The target is thymidylate kinase (dtmk-1) from Caenorhabditis elegans: MATDQKRGLLIVFEGLDRSGKSTQAKRLVESINKKSTESGDASSSPSAVLQAFPDRSSSIGKLIDQYLRKEIDMDEHALHLLFSADRFSKNQMIRDNIAKGIDVICDRYCYSGVAYSLAKGLPEQWVRSSDVGLPKPDAVLFFDVSPEVAAQRGGFGEERLETATIQQKVAAVMPTLRDDAYWKTVNADGDLDSVEKNVFRIYENLDREKPFESLEKI

The starting binder is an antibody Fv: VH: QITLKESGPTLVKPTQTLTLTCTVSGFSLRSYGVHWIRQPPGKALEWLGVIYSGGSTDYNAAFMSRLTITKDNSKNQVVLTMNNMDPVDTATYYCARKGYYGWGSYFDYWGQGTLVTVSS VL: DIQMTQSPSSLSASVGDRVTITCKASQDIYDYVAWYQQKPGKAPKLLIYDASNLETGVPDRFSGSGYGTDFTFTISSLQPEDIATYFCQQYDNYPLTFGQGTKLEIK

Predicted complex (target, then binder):
Amino acid sequence: MATDQKRGLLIVFEGLDRSGKSTQAKRLVESINKKSTESGDASSSPSAVLQAFPDRSSSIGKLIDQYLRKEIDMDEHALHLLFSADRFSKNQMIRDNIAKGIDVICDRYCYSGVAYSLAKGLPEQWVRSSDVGLPKPDAVLFFDVSPEVAAQRGGFGEERLETATIQQKVAAVMPTLRDDAYWKTVNADGDLDSVEKNVFRIYENLDREKPFESLEKI
Amino acid sequence: QITLKESGPTLVKPTQTLTLTCTVSGFSLRSYGVHWIRQPPGKALEWLGVIYSGGSTDYNAAFMSRLTITKDNSKNQVVLTMNNMDPVDTATYYCARKGYYGWGSYFDYWGQGTLVTVSS
Amino acid sequence: DIQMTQSPSSLSASVGDRVTITCKASQDIYDYVAWYQQKPGKAPKLLIYDASNLETGVPDRFSGSGYGTDFTFTISSLQPEDIATYFCQQYDNYPLTFGQGTKLEIK
Repeated sequence: MATDQKRGLLIVFEGLDRSGKSTQAKRLVESINKKSTESGDASSSPSAVLQAFPDRSSSIGKLIDQYLRKEIDMDEHALHLLFSADRFSKNQMIRDNIAKGIDVICDRYCYSGVAYSLAKGLPEQWVRSSDVGLPKPDAVLFFDVSPEVAAQRGGFGEERLETATIQQKVAAVMPTLRDDAYWKTVNADGDLDSVEKNVFRIYENLDREKPFESLEKI
Repeated sequence: QITLKESGPTLVKPTQTLTLTCTVSGFSLRSYGVHWIRQPPGKALEWLGVIYSGGSTDYNAAFMSRLTITKDNSKNQVVLTMNNMDPVDTATYYCARKGYYGWGSYFDYWGQGTLVTVSS
Repeated sequence: DIQMTQSPSSLSASVGDRVTITCKASQDIYDYVAWYQQKPGKAPKLLIYDASNLETGVPDRFSGSGYGTDFTFTISSLQPEDIATYFCQQYDNYPLTFGQGTKLEIK
């Protein structure tokens, strides 16, 4: 492996359901890896990976999936901690990829966990404490979509957290989590191709001088 | 009604410390960072620094040895402290808010500015 | 530091004229350029961001273009209320830097 003194970036995509963020996360990973291949990099390792939260394929994620599909009930505090545990279960994988110079694109992160639990009325200090120690993102792209555009993007409300009432409460909480030192608001009302171009421009302009520094913690 | 307003002394003697307060309304300092920019008479604007909504700061390297930006979210106030003032620091001082969209720091709302004169 | 070289420094034009002001960056800054209007004794007002995006509430006679190092600001038909100083700003890297301004007067 060629010596690369630059670490990968941790980039988090956040937003309400039907904001297009999941599609954009996939497109960004594909674009990064396509450009790596076109530059003649013969490495079998990808230049970027996608990590969704919750990870519904993991042991913890399967319990969360059962809750979301309305197959089981659980205490809201227990659910909050399961979402946090799911993120911590990937902590080392994220750090290892970053150390290898591989970008990690997360579809949701602790900001979703905090926003949904605050929307349910759980105590703020308690809710914020469980994710302390996770790697801090280099950037959070928050996909802001109008209710009108979100409503027209298809199926809505099939899972437990997809109701209009919960989404409205989450939308009210998300601004309180913003830190414009590393959060970027993306106007997601445009068509998917125009939003994709803006997302890739943001990615290209991220400060890579950080690769000589340790990834910070939340 | 988004507003920012600078307040503080208009006259400072050389070597003294300048303290300016930016009072904001119509938005939360928990959601938006605030920048300080100054304009010497007849010259271009100079960016001084920022305090982000999360409380971290970045400073222009030219001023960072004597510049501190702090805030109090509950009072809607951002405070600029600049040590060891010199006559060349005579300028109109502005506070400004970063625009909502985009990654970069362009400024959608500015305070009206306060002229600070540094002279004996 | 990225230098923003603005020209002209002053400009005199008639109502209805097309006015063009330019900024040149000392390095590639993509489209991370904003344009401001500042009237005497008043705060700067944002007109354009990301080189070409018109800020909400700004009349469409104002426009911007450019990418890389060369940027242009245009007033398509000058109005009496457009008397002001206009300046550009780059926000690709810290420190944020500004052009020295163009003072626009009506003949």

The site comprises a target loop (Arg178 to Ala181), neighbouring strands (Asp144 and Lys184 to Asn187) and a helix bearing Arg201, Ile202 and Asn205. VH Ser31, Gly33, Ser53 and Gly54 hydrogen-bond to the loop, CDR-H3 lies against the strands, and VL Asp31 and Tyr32 meet the helix. Numbering is sequential along each chain, and binder residues are marked VH or VL. All structures and binding outcomes here are computational predictions rather than measurements.

The first mutant, VH R30S/Y106H, probably ranks worse than the start. VH position 30 only grazes target Arg178, whether as arginine or serine, and VH position 106 makes no lasting contact in either form. The contacts offer no explanation.

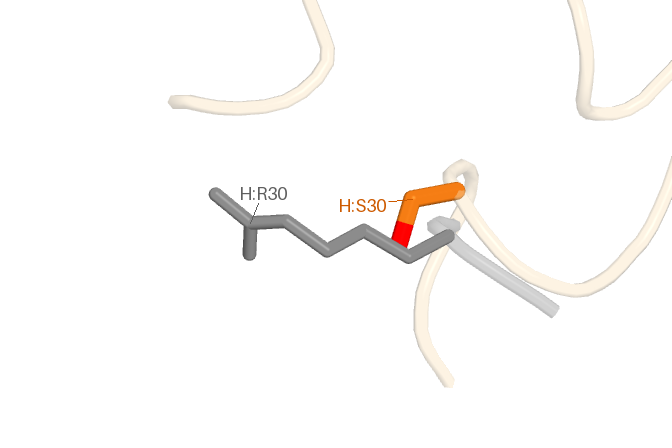
VH R30S is shown with no target residue in range; close-ups have old side chains in gray, new ones in orange and any target residues in blue. In every panel, a dashed line is a polar contact in that particular model; the text goes by what most predictions agree on, which may be fewer bonds.

For VH R30S/S31Y, the predicted effect is probably negative. VH Tyr31 keeps the backbone hydrogen bond to target Arg178, but trades the serine's bond to the Pro175 backbone for packing against Pro175 and Thr176. The ring may not repay the loss of a well-placed hydroxyl, although this change is not tested alone.

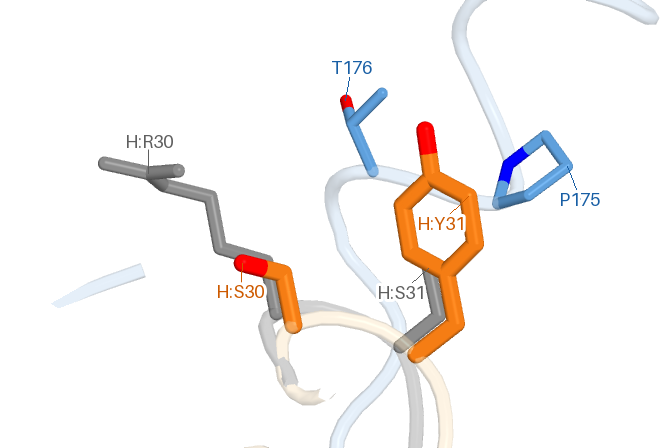
VH R30S/S31Y is shown with target Pro175 and Thr176.

With VH R30S/S53T, computed binding goes down sharply, and the binder cannot be placed reliably. In the start, which remains the current lead, VH Ser53 of CDR-H2 hydrogen-bonds to the backbone of target Arg178 and Asp180. Threonine retains the hydroxyl, but its extra methyl group may crowd this close fit.

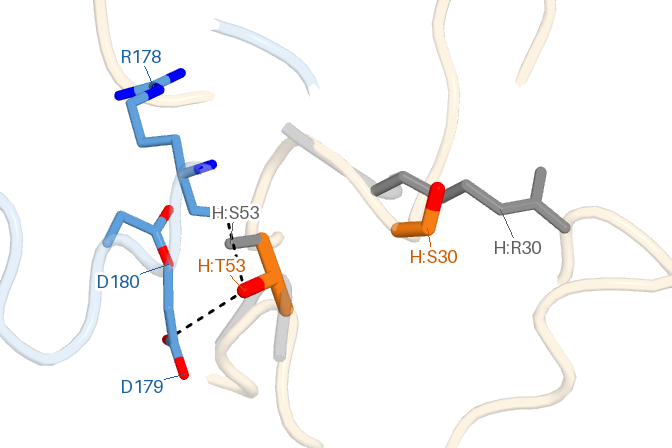
VH R30S/S53T appears beside target Arg178, Asp179 and Asp180.

The mutant combining VH R30S/S105D with VL N53R/Y91H ranks far better and becomes the current lead. VL Arg53 reaches target Asn198 with a hydrogen bond that the shorter asparagine lacks. VH Ser30 still only brushes Arg178, while VH Asp105 and VL His91, like their predecessors, make no stable contact. Elsewhere, VH Lys98 settles against Asp180 and VH Trp103 against Asn205, and VH Tyr100 loses its bond to Asp144. The gain cannot be assigned to any one change.

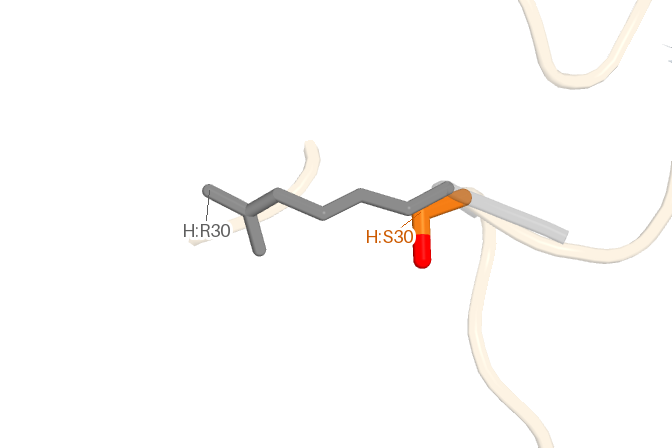
VH R30S is shown with no target residue near enough to draw.

VL N93D is predicted to be neutral and is not kept. An amide at the edge of target Glu209 becomes a carboxylate close to that like charge. New hydrogen bonds from VL Tyr30 to Arg208 and from VL Tyr32 to Asn205 may offset the repulsion.

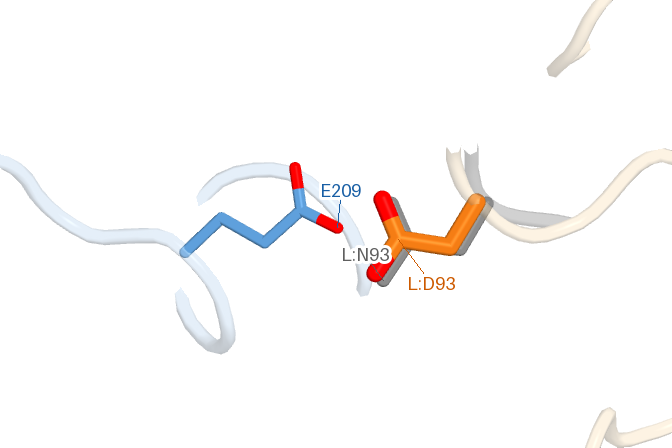
VL N93D is shown with target Glu209.

VL S52D/L96W leaves computed binding about level, so the current lead stands. Neither position engages the target before or after. Contacts shift elsewhere without net benefit: VH Lys98 leaves target Asp180, VH Tyr101 meets Asp144, and the VH Gly54 backbone bonds to Lys217.

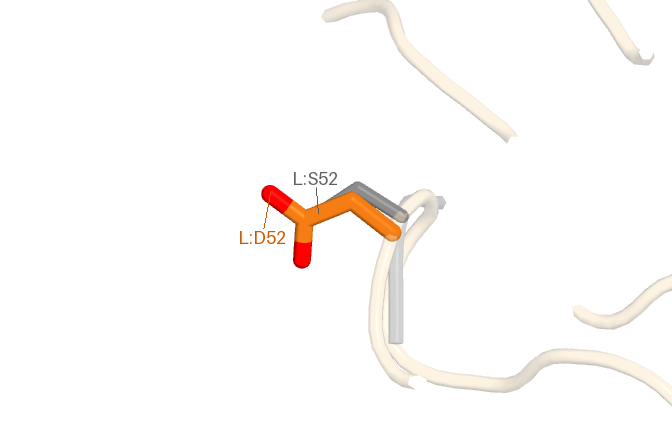
VL S52D appears without any nearby target residue.

The predicted effect of VL R53N/D92N is negligible, and the pair is set aside. Restoring VL Asn53 removes the bond to target Asn198, while VL Asn92 exchanges the aspartate's salt bridge with Arg208 for a hydrogen bond to Asn205. Either the lost contacts are worth little or the new one compensates.

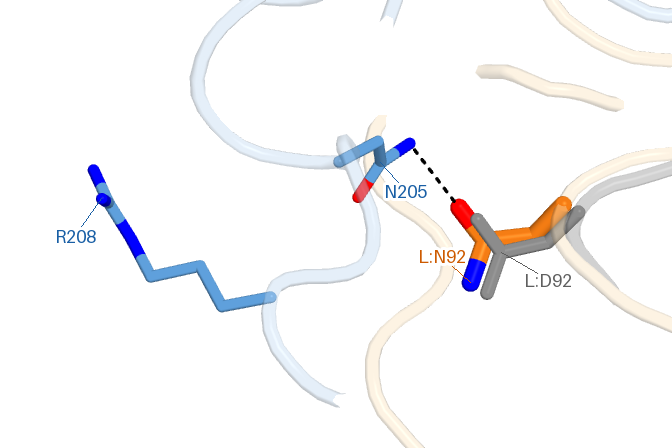
VL D92N is shown with target Asn205 and Arg208.

VL S52D/R53N/L96W ranks about the same as the current lead, which is retained. The bond to target Asn198 again disappears, and VL Asp52 and Trp96 find no partner. Since VL S52D/L96W fares alike with or without VL Arg53, that bond seems unlikely to explain the earlier large gain.

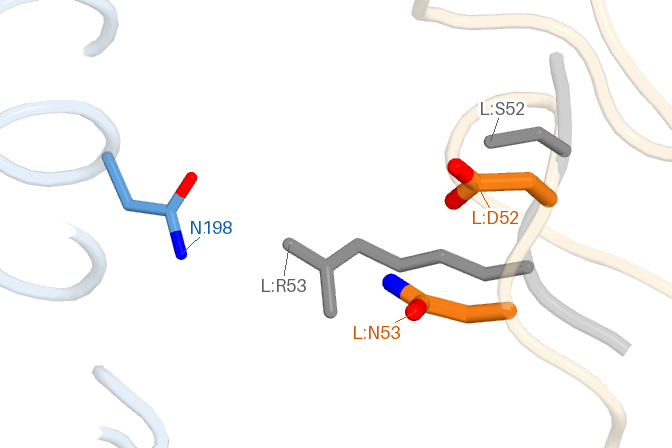
VL S52D/R53N appears with target Asn198.

VH W103Q is predicted to be beneficial, giving a new current lead. The indole in CDR-H3 rests against target Lys184, Asn205 and Leu206, whereas the glutamine hydrogen-bonds to Lys184. Meanwhile VH Tyr100 takes over the Asp144 bond from VH Tyr101, and VH Lys98 loses both its bond to the Asp180 backbone and its proximity to the like-charged Lys184. The benefit belongs to this single change, though it may arise from the amide's pairing with lysine or from the surrounding adjustments.

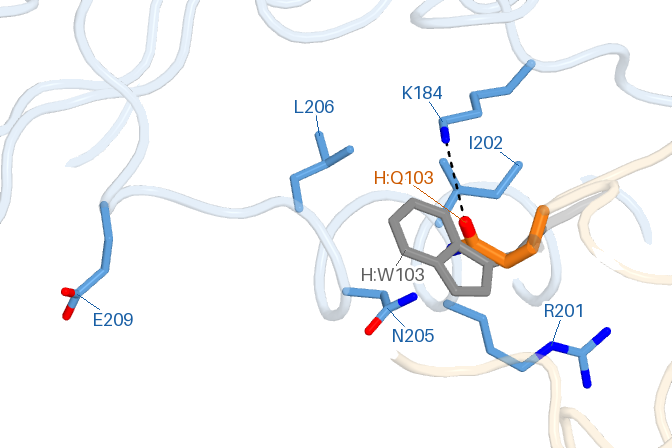
VH W103Q is shown among target Lys184, Arg201, Ile202, Asn205, Leu206 and Glu209.

With VH S31T/Q103W, computed binding goes down. VH Thr31 lacks the serine's backbone bond to target Arg178 and merely skims the site. VH Trp103 regains its packing but gives up the Lys184 hydrogen bond, and VH Lys98 again approaches that lysine. Undoing the preceding gain could account for the decline, so the threonine's own cost is uncertain.

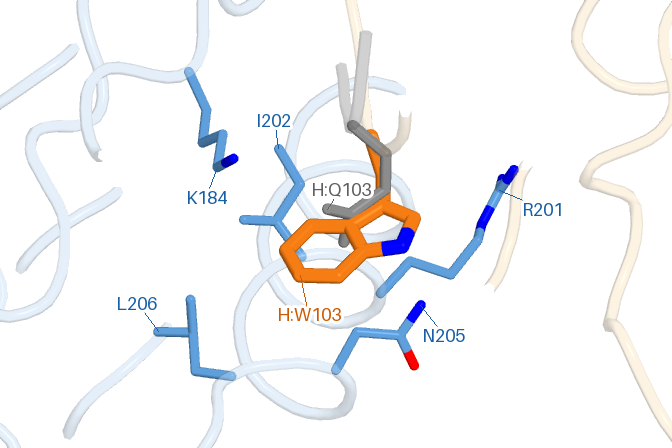
VH Q103W is shown with target Lys184, Arg201, Ile202, Asn205 and Leu206.

VH Y52I/K98H/Y100S ranks far worse and yields no dependable binding geometry. In the current lead, VH Tyr52 covers target Asp180 and Ala181, VH Lys98 touches Asp180, and VH Tyr100 lies across Asp144, Arg178 and Thr185, hydrogen-bonding to Asp144 and Thr185. Removing both rings plausibly strips support from loop and strands together, but the three effects cannot be separated.

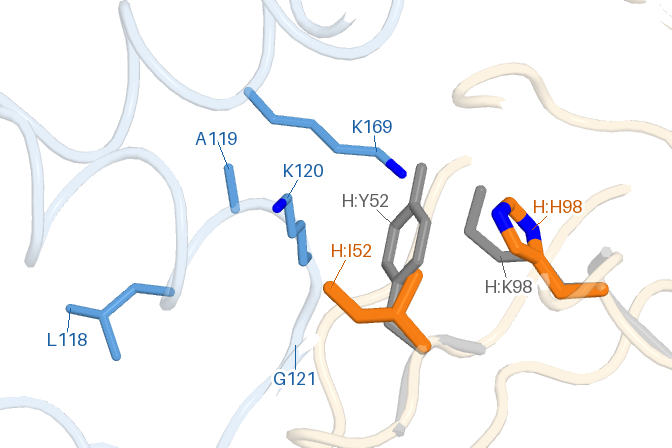
VH Y52I/K98H is shown with the old binder laid onto the new pose, near target Leu118 to Gly121 and Lys169.

On its own, VL L96W is predicted to be deleterious. Neither side chain contacts the target steadily, yet VH Gln103 loses its bond to Lys184, VH Tyr100 its backbone bond to Thr185, and VH Lys98 its packing against Asp180, while other contacts form. The bulky indole may displace CDR-H3 indirectly. The earlier neutral mutants containing it also carry VH Trp103 and VL Asp52, so its cost may depend on context.

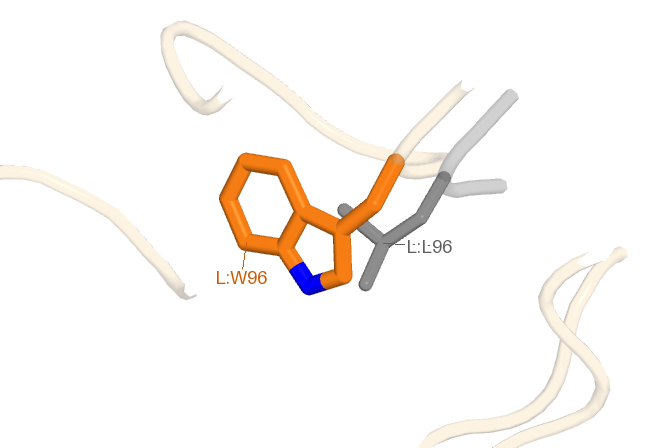
VL L96W is shown with no target residue in range.

For VH H35N/D58R with VL D92N, the predicted effect is positive, and all three changes enter the current lead. Neither VH position has a persistent target contact before or after. VL Asn92 only grazes target Asn205, to which the aspartate hydrogen-bonds in the preceding lead, and VH Gln103 loses its Lys184 bond. These contacts do not explain the improvement.

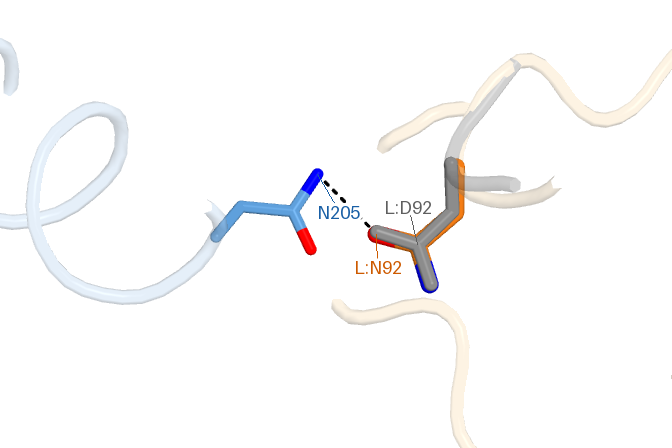
VL D92N appears beside target Asn205.

VH S53K with VL R53T sends computed binding far down, leaving no trustworthy model of the complex. Replacing VL Arg53 removes a positive charge near target Arg201, and asparagine is tolerated there, so suspicion falls on VH Lys53. A long lysine is unlikely to reproduce the serine's short hydrogen bonds to Arg178 and Asp180, however attractive the acidic loop looks for a cation.

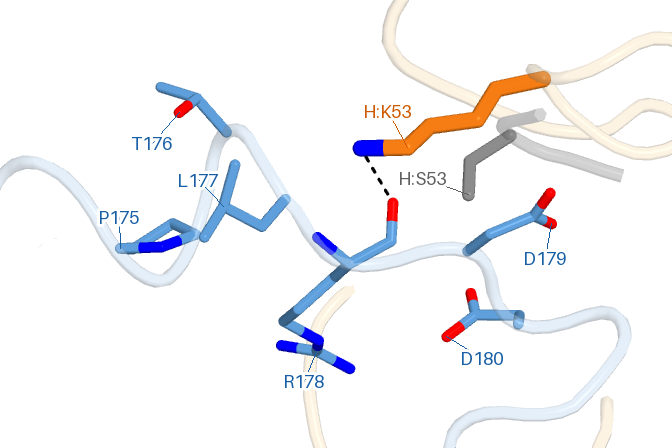
VH S53K is shown against target Pro175 to Asp180.

VH G102N/Q103W is predicted to be neutral and is not carried forward. VH Asn102 preserves the glycine's backbone pairing with target Thr185 and adds a bond to Asn198. VH Trp103 extends the glutamine's packing against Lys184 and Asn205 to Ile202 and Leu206. Losses may cancel these gains: VL Asp50 gives up a salt bridge to Arg201, as VL Tyr30 replaces VL Tyr32 against the helix.

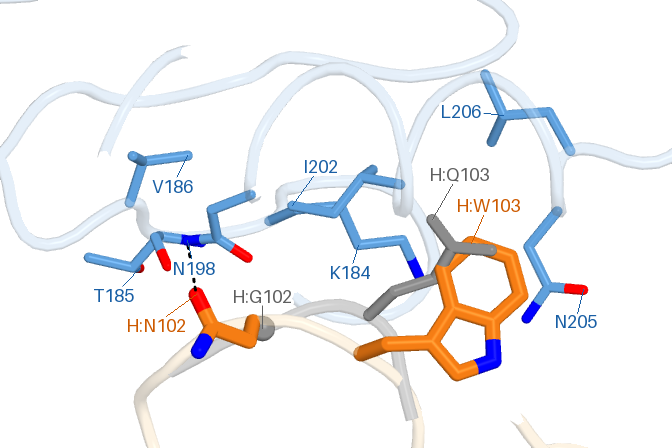
VH G102N/Q103W is shown with target Lys184 to Val186, Asn198, Ile202, Asn205 and Leu206.

VH Q103W with VL Y94F ranks slightly better and is adopted. The indole again reaches the nonpolar target residues Ile202 and Leu206, while VL position 94 makes no stable contact with either ring. VH Tyr101 takes the Asp144 bond from VH Tyr100, and VL Tyr30 meets Asn205 as VL Tyr32 withdraws. Because glutamine ranks better in an earlier background, this small joint gain does not establish a general preference for tryptophan.

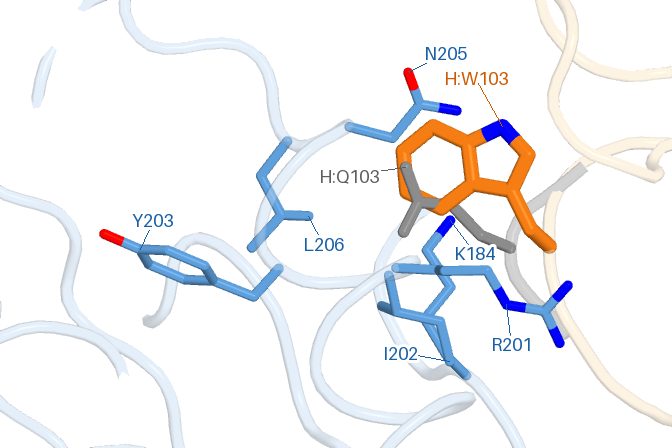
VH Q103W appears among target Lys184, Arg201, Ile202, Tyr203, Asn205 and Leu206.

The best design overall carries VH R30S/H35N/D58R/S105D and VL N53R/Y91H/D92N/Y94F. It ranks far better than the start, with a confidently predicted interface. Its sequence is: VH: QITLKESGPTLVKPTQTLTLTCTVSGFSLSSYGVNWIRQPPGKALEWLGVIYSGGSTRYNAAFMSRLTITKDNSKNQVVLTMNNMDPVDTATYYCARKGYYGWGDYFDYWGQGTLVTVSS VL: DIQMTQSPSSLSASVGDRVTITCKASQDIYDYVAWYQQKPGKAPKLLIYDASRLETGVPDRFSGSGYGTDFTFTISSLQPEDIATYFCQQHNNFPLTFGQGTKLEIK

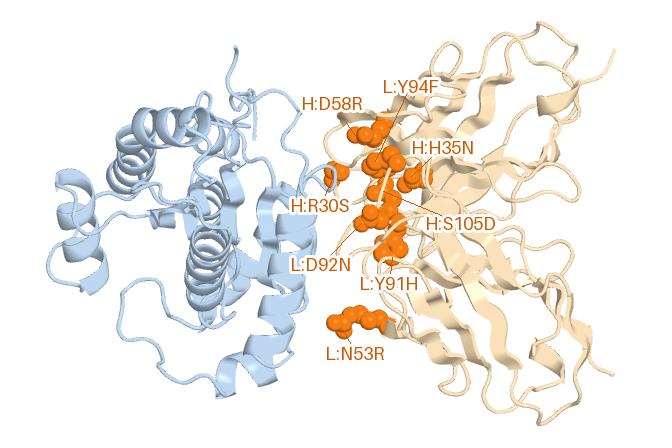
The whole final complex shows the target in pale blue, the binder in pale orange and side chains that differ from the start as orange spheres.

The predictions favor a binder that holds the target's Arg178 to Ala181 loop through backbone hydrogen bonds from VH Ser31, Gly33 and Gly54, with a small, unbranched hydroxyl side chain at VH position 53. They favor keeping aromatic rings at VH positions 52, 100 and 101, and the backbone pairing of VH position 102 with Thr185. VH position 103 can offer an amide to Lys184 or an indole to Ile202 and Leu206, depending on its surroundings. At the helix, the best design presents acidic VL Asp31 to Arg201, and VL Tyr30 and Asn92 to Asn205. Much of the predicted gain comes from grouped changes with little direct contact, which are best kept together. The predictions argue against enlarging VH Ser53, against replacing VH Tyr52, Lys98 and Tyr100 together and, more tentatively, against adding bulk at VH position 31 or VL position 96.